Reading a minibinder's interface with a DUF1877 family protein

Let's begin with a tyrosine. It sits on a helix of our target, a DUF1877 family protein from an unclassified Streptomyces, with acidic side chains and a tryptophan-bearing loop nearby. Both helices of our 63-residue minibinder reach it. Every structure and outcome here is computed, and no measured affinity backs any of them.

Target: MARYIVIFLAPDDETAAATRLQGPGEAFESVTCHFMEPDTAIAEWDMYFEEPSAEAPPVEQLYAWRPWPEWVTAPLNDGVEVFALPQRLTRALANATSVELENLAGRWTNRLRSEEGDDMTDDDLLAVLQGIARLAASAVNTGGGLYSWSC

Starting binder: VPREFIERFETAYREMLRSLEAAIASGAPPSEVRHEAYILGRFYSHFLRRLGRRIERERRRRQ

The two are predicted to dock like this:
Amino acid sequence: MARYIVIFLAPDDETAAATRLQGPGEAFESVTCHFMEPDTAIAEWDMYFEEPSAEAPPVEQLYAWRPWPEWVTAPLNDGVEVFALPQRLTRALANATSVELENLAGRWTNRLRSEEGDDMTDDDLLAVLQGIARLAASAVNTGGGLYSWSC
Amino acid sequence: VPREFIERFETAYREMLRSLEAAIASGAPPSEVRHEAYILGRFYSHFLRRLGRRIERERRRRQ
């Protein structure tokens, strides 16, 4: 079952961590989306920009990919997680062309449908990535970062 | 379920486990060890989902 995920713009890790209990809410520019695991998706996007290819590499390479997204707060036993997107990924998203986003969306969609068991999401994944790319441009322009809050 | 599918998982899982053991042996902070263990858990969950999908596809083909 897909999780509720909010990718959001914050000025720093401490501000992002403060959203833990109630979520980023209306105070933060954000994209709401639904898929299984936010850290796995972030790793997939990061891997794409660092090693682009038409076909996704074997899934084993994805889970060996580093750096893996870091928690900005220690996890608790409540199902809430806040991850930081790697800064290089945020810069890559901010500078991505329409074609690059389309190719990433295609590669990511194919993995979700065939290998991740997450083909039940109703999201338009290209639109999600386009929204995140706009947030990434804002993060670069303001010196902030992108984060993922999920429950 | 093909034996090769299970063997690919086992090989990758052992490599990740060795990385976790190496982090512990090198004195990595507990938070780093926990993070590596978390990623290993994500990989295992992915494998279980993939295995379940293969089993269901085989059942559907026999109907």

That tyrosine is the target's Tyr63. The binder's second helix supplies most of the contacts, while its first touches the target's Glu60 and Tyr63. Each variant carries one or two swaps in the binder and is compared with the running best.

1. With His35→Gln, predicted binding goes up. On the second helix, histidine rests against the target's Trp68, Glu70 and Trp71 and hydrogen-bonds to the Pro69 backbone. Glutamine keeps only that bond and the Trp68 contact, so perhaps a flexible amide fits this loop more comfortably. The binder's Arg53 also gains a bond to the target's Glu115 backbone. We carry Gln35 forward.

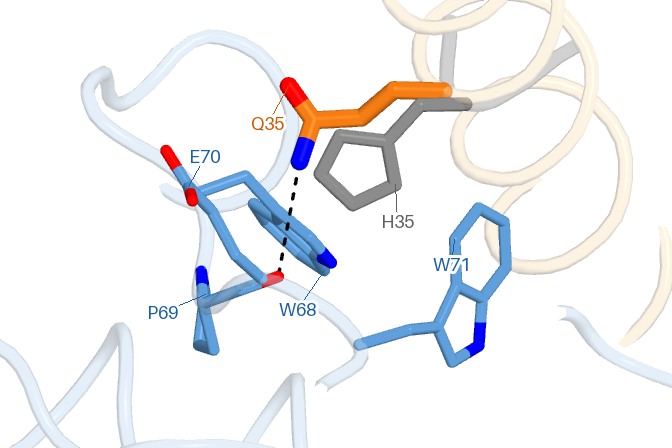
His35→Gln beside the target's Trp68, Pro69, Glu70 and Trp71, with the old side chain gray, the new one orange and target residues blue. Here and below, any dashes link polar atoms that lie close in one sampled model; the discussion ignores those that don't recur across predictions.

2. Next is Met16→Ser, and modelled affinity worsens. Methionine reaches from the first helix to the target's Tyr63, whereas serine only grazes Arg66. It is probably too short and polar to cover the ring.

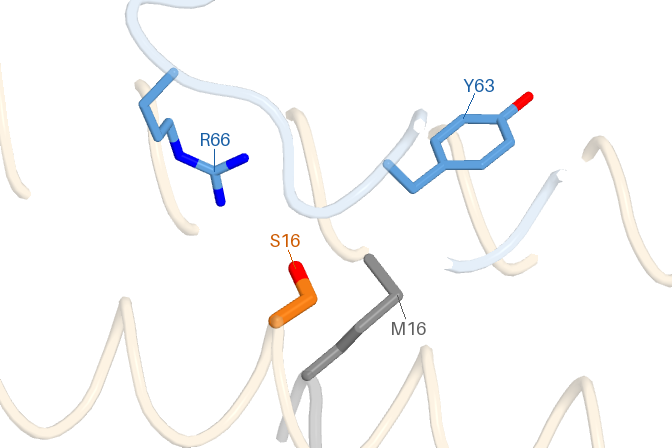
Met16→Ser, with the target's Tyr63 and Arg66.

3. Placed in the running best, Arg50→Gln roughly preserves predicted binding. Late in the second helix, arginine lies against the target's Glu115. Glutamine hydrogen-bonds to that residue's side chain and backbone, apparently an even trade. We keep arginine.

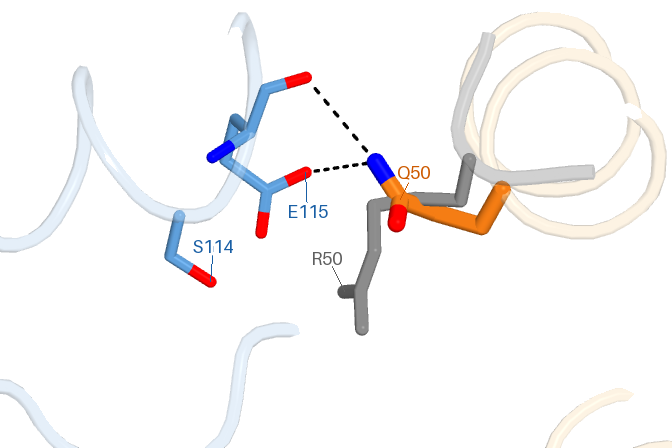
Arg50→Gln, with the target's Ser114 and Glu115.

4. We make Arg49→Lys, and computed binding is impaired. Arginine packs against the target's Met36 and forms salt bridges with Glu37 and Glu116. Lysine loses the bridges and hardly reaches Met36, suggesting that charge alone cannot replace arginine's reach and broad tip.

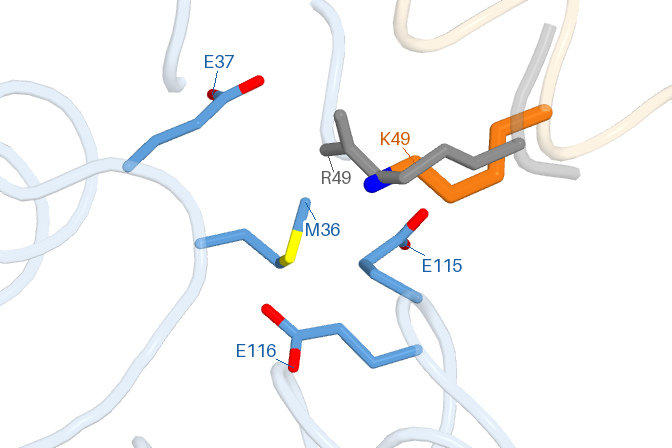
Arg49→Lys, with the target's Met36, Glu37, Glu115 and Glu116.

5. Once Glu36→Phe is in the sequence, expected affinity is lower. The binder's glutamate pairs with Arg66 on the target's loop, which phenylalanine merely brushes. The salt bridge from binder Arg8 to target Glu60 also disappears, so either loss could contribute.

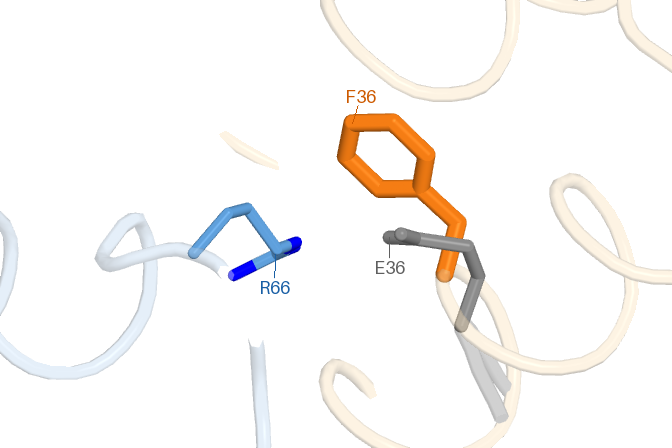
Glu36→Phe, with the target's Arg66.

6. With Arg8→Leu, predicted binding goes down. This first-helix arginine both lies against the target's Glu60 and pairs with its charge. Leucine makes only glancing contact, and a new bond from binder Gln35 to the target's Trp68 backbone evidently fails to compensate.

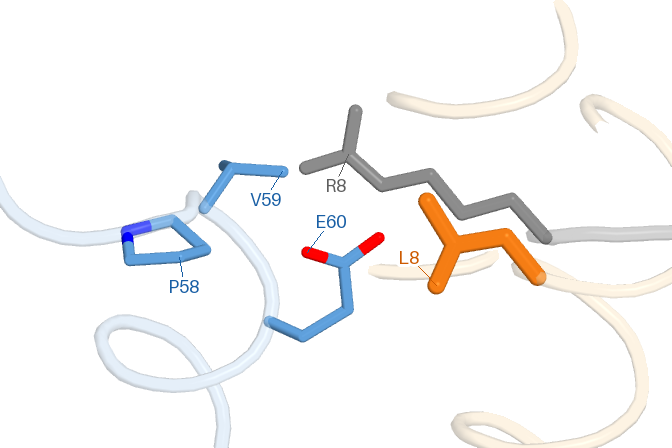
Arg8→Leu, with the target's Pro58, Val59 and Glu60.

7. At the same position comes Arg8→Tyr, and modelled affinity worsens. Tyrosine does pack against the target's Glu60 and hydrogen-bonds to it, but cannot form a salt bridge. Taken with leucine, this suggests that the positive charge matters here.

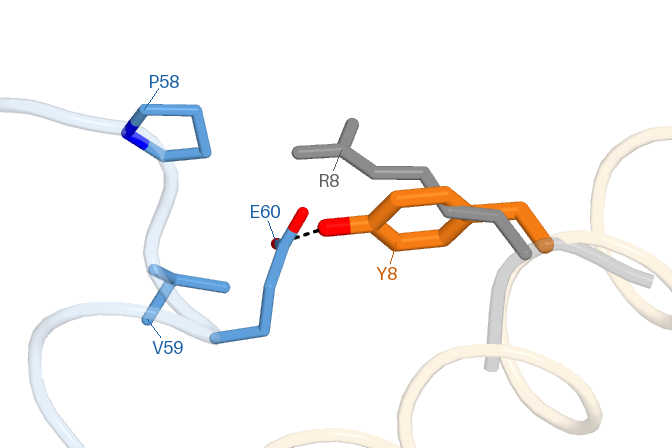
Arg8→Tyr, with the target's Pro58, Val59 and Glu60.

8. Introducing Arg50→Asn leaves predicted binding about level. Like glutamine, asparagine exchanges packing on the target's Glu115 for hydrogen bonds to its side chain and backbone, while the binder's Arg53 loses its own bond to that backbone. Position 50 looks tolerant, and arginine stays.

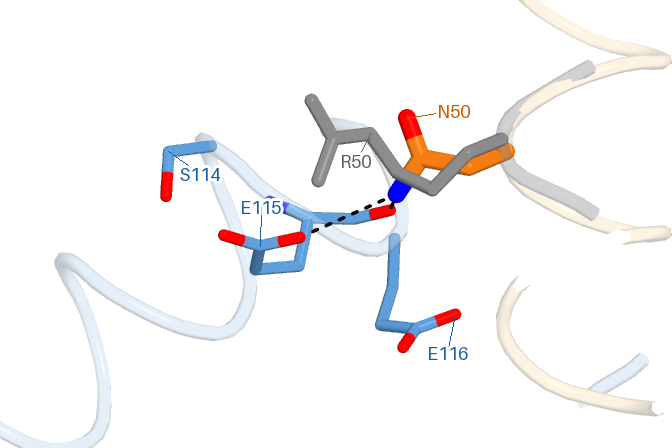
Arg50→Asn, with the target's Ser114, Glu115 and Glu116.

9. The binder receives Gln35→Asn/Ile39→Lys, and a large predicted impairment follows. The shorter amide bonds to the target's Glu70, giving up Trp68 and the Pro69 backbone. Mid-helix, isoleucine covers the target's Tyr63 and Trp68; lysine keeps only Trp68 and brings positive charge close to Arg66. The binder's Tyr38 also loses the target's Glu81 and Phe83. Repulsion is plausible, but we cannot separate the swaps.

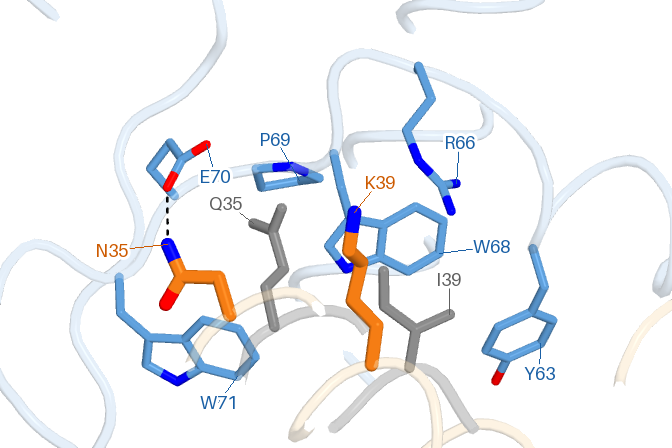
Gln35→Asn/Ile39→Lys, with the target's Tyr63, Arg66 and Trp68 through Trp71.

10. Once Arg49→His/Arg50→Met is in place, expected affinity is essentially unchanged, so we keep the running best. Histidine gives up the target's Met36 and the bridges to Glu37 and Glu116, just skimming Met120. Methionine leaves Glu115 and brushes Glu116 and Gly117. The contacts don't explain this tolerance. Methionine may offset a loss, or those bridges may matter less than the lysine variant implied.

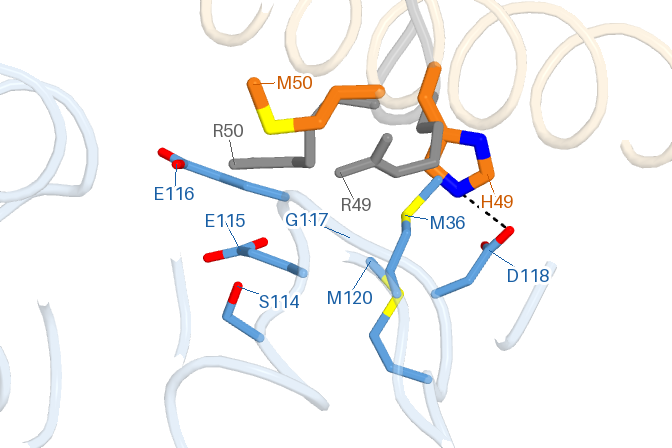
Arg49→His/Arg50→Met, with the target's Met36, Ser114 through Asp118, and Met120.

11. With Tyr38→Ile/His46→Ile, predicted binding drops sharply. On the second helix, tyrosine contacts the target's Trp71 and Phe83 and bonds to Glu81; isoleucine retains only Trp71. At 46, isoleucine keeps the target's Tyr63 but exchanges Val59 and Glu115 for Glu37. The pose shifts, and the binder's Ile39 and Arg42 slip off Tyr63. Flat rings may seat the helix better, though neither swap is tested alone.

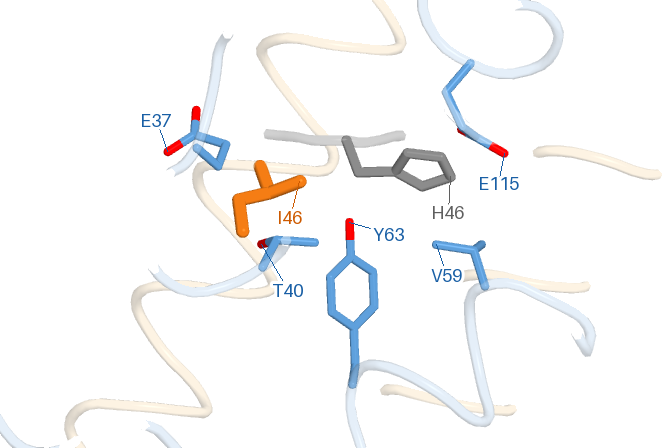
His46→Ile, with the target's Glu37, Thr40, Val59, Tyr63 and Glu115.

12. Now Arg49→Val/Arg53→Gln, and modelled affinity worsens. Valine holds no lasting contact where arginine reaches the target's Met36, Glu37 and Glu116. Glutamine only grazes the target's Glu115 and Glu116, losing the backbone bond and packing. Binder Arg42 gains a bridge to target Glu37, but shortening and neutralizing both side chains beside this acidic patch seems to cost more.

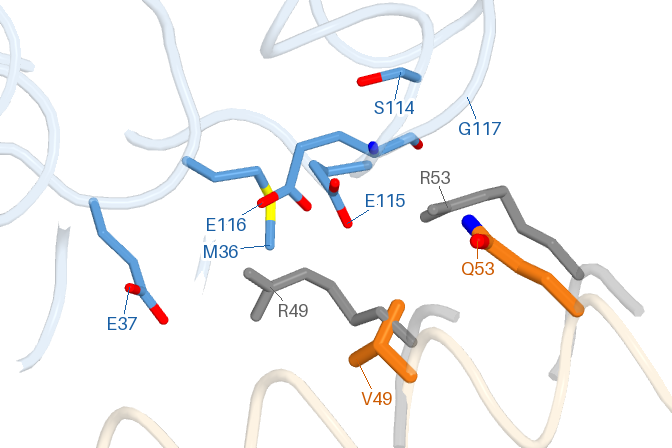
Arg49→Val/Arg53→Gln, with the target's Met36, Glu37 and Ser114 through Gly117.

13. Put into the running best, Ile39→Asp loosens predicted binding. Aspartate keeps the target's Tyr63 and gains a salt bridge to Arg66, but loses Trp68, and the binder adopts a different pose. Even a complementary charge seems a poor substitute for hydrophobic packing between these rings.

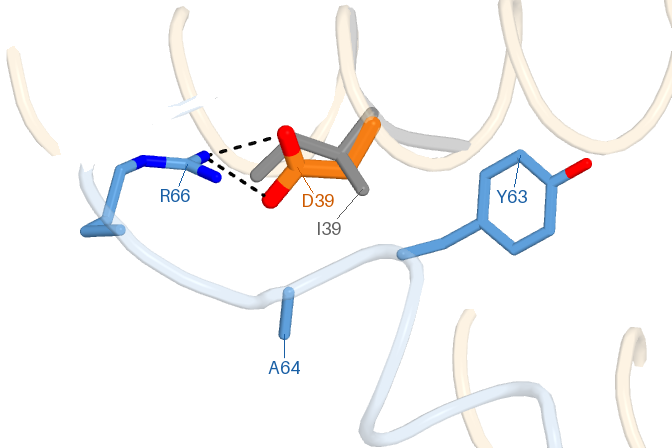
Ile39→Asp, with the old binder laid onto the new pose and the target's Tyr63, Ala64 and Arg66 drawn.

14. We change the binder by Gln35→His/Arg42→Pro, and predicted binding is severely impaired. The model cannot place the binder reliably, so we have no new contacts to read. Arg42 normally bridges to the target's Asp39 and Glu81 and packs against Glu37 and Tyr63, despite the like charge of nearby Arg3. Proline cannot form those bridges and tends to break helices. Since the starting design docks with His35, proline is the likelier cause.

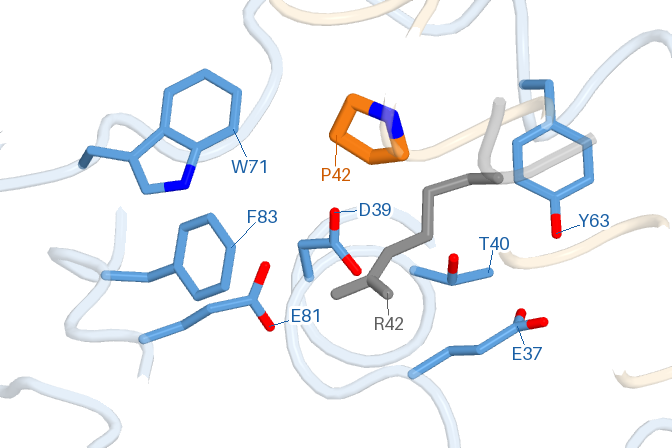
Arg42→Pro, with the target's Glu37, Asp39, Thr40, Tyr63, Trp71, Glu81 and Phe83.

15. Once Tyr38→Phe is in the sequence, expected affinity is higher. The ring still lies against the target's Trp71 and Phe83, while the hydrogen bond to Glu81 goes. Perhaps that bond never repays the cost of stripping water from the hydroxyl. Phe38 joins Gln35 in the running best.

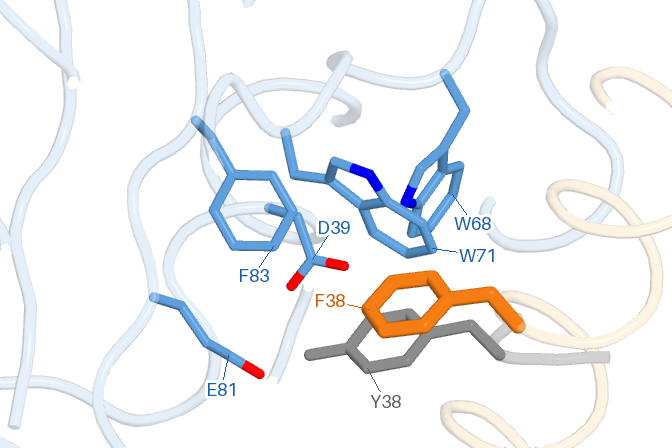
Tyr38→Phe, with the target's Asp39, Trp68, Trp71, Glu81 and Phe83.

16. With Ile39→Leu/Arg50→Gln, predicted binding goes down. Isoleucine now touches the target's Tyr63, Arg66 and Trp68, but leucine keeps only Trp68. Glutamine replaces a salt bridge to the target's Glu115 with hydrogen bonds. That swap was neutral in an earlier background, so suspicion falls on leucine's different branching.

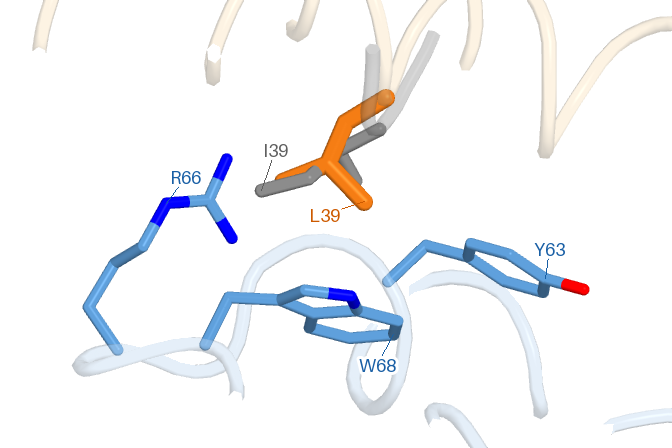
Ile39→Leu, with the target's Tyr63, Arg66 and Trp68.

17. Next is Met16→Phe, and modelled affinity holds about steady. Phenylalanine keeps the contact with the target's Tyr63 and adds Ala64. Set beside serine, it suggests that either large hydrophobic side chain will serve. Methionine stays.

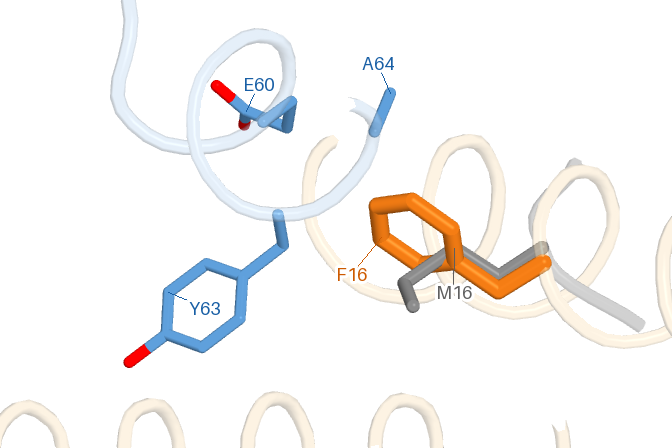
Met16→Phe, with the target's Glu60, Tyr63 and Ala64.

18. Built into the running best, Arg34→Ala/Arg50→Met tightens predicted binding. Early in the second helix, alanine touches the target's Trp71, as arginine does. Methionine gives up the Glu115 salt bridge and settles against the target's Val59. The binder's His46 leaves Glu115 and hydrogen-bonds to Tyr63, and its Arg49 gains the target's Met1. Better hydrophobic packing may explain the gain, but neither swap earns the credit alone. We keep both.

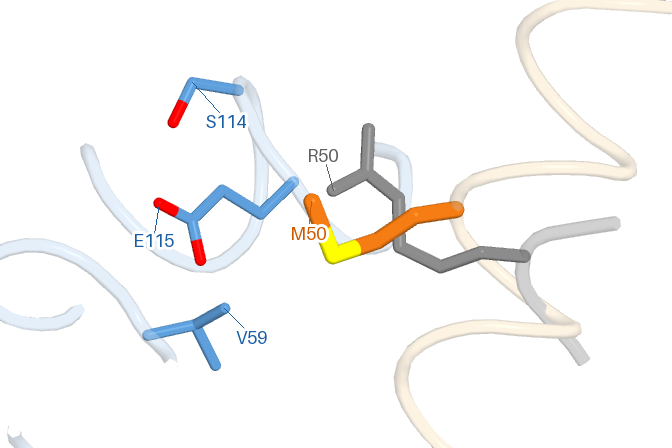
Arg50→Met, with the target's Val59, Ser114 and Glu115.

That gives our best design, Arg34→Ala/His35→Gln/Tyr38→Phe/Arg50→Met. It is predicted to bind far better than the start, with a confidently modelled interface.

Final binder: VPREFIERFETAYREMLRSLEAAIASGAPPSEVAQEAFILGRFYSHFLRMLGRRIERERRRRQ

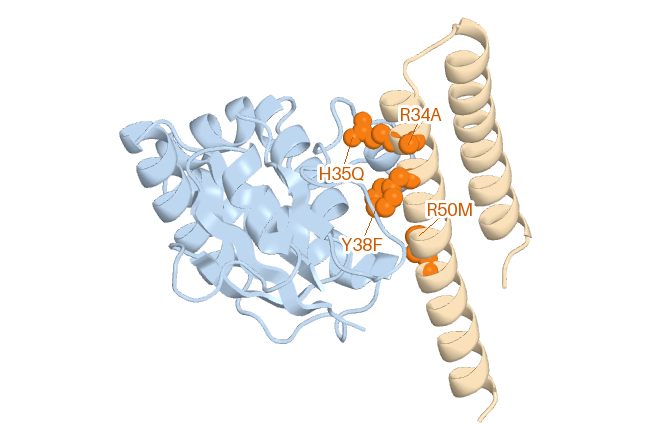
The final complex, with the target pale blue, the binder pale orange and side chains that differ from the start as orange spheres.

So what does this target want? The predictions favor hydrophobic cover around its Tyr63, from methionine or phenylalanine at binder position 16 and isoleucine at 39. The binder's Phe43 and His46 also lie there, though neither is tested alone. They favor phenylalanine at 38 against the target's Trp71 and Phe83, and glutamine at 35 bonding to the Pro69 backbone.

The favored charge pairs join binder Arg8 to target Glu60, binder Glu36 to target Arg66, and probably binder Arg42 to target Asp39 and Glu81. Arginine remains the safer choice at 49, although its salt bridges are absent from the final model. Position 50 is permissive, with methionine favored in combination with Ala34.

The predictions argue against charge at 39, serine at 16, uncharged residues like those tried at 8 and 36, proline within the second helix, and replacing both rings at 38 and 46 with isoleucine. Above all, they favor a side chain that fits its surroundings over one that simply adds a polar contact.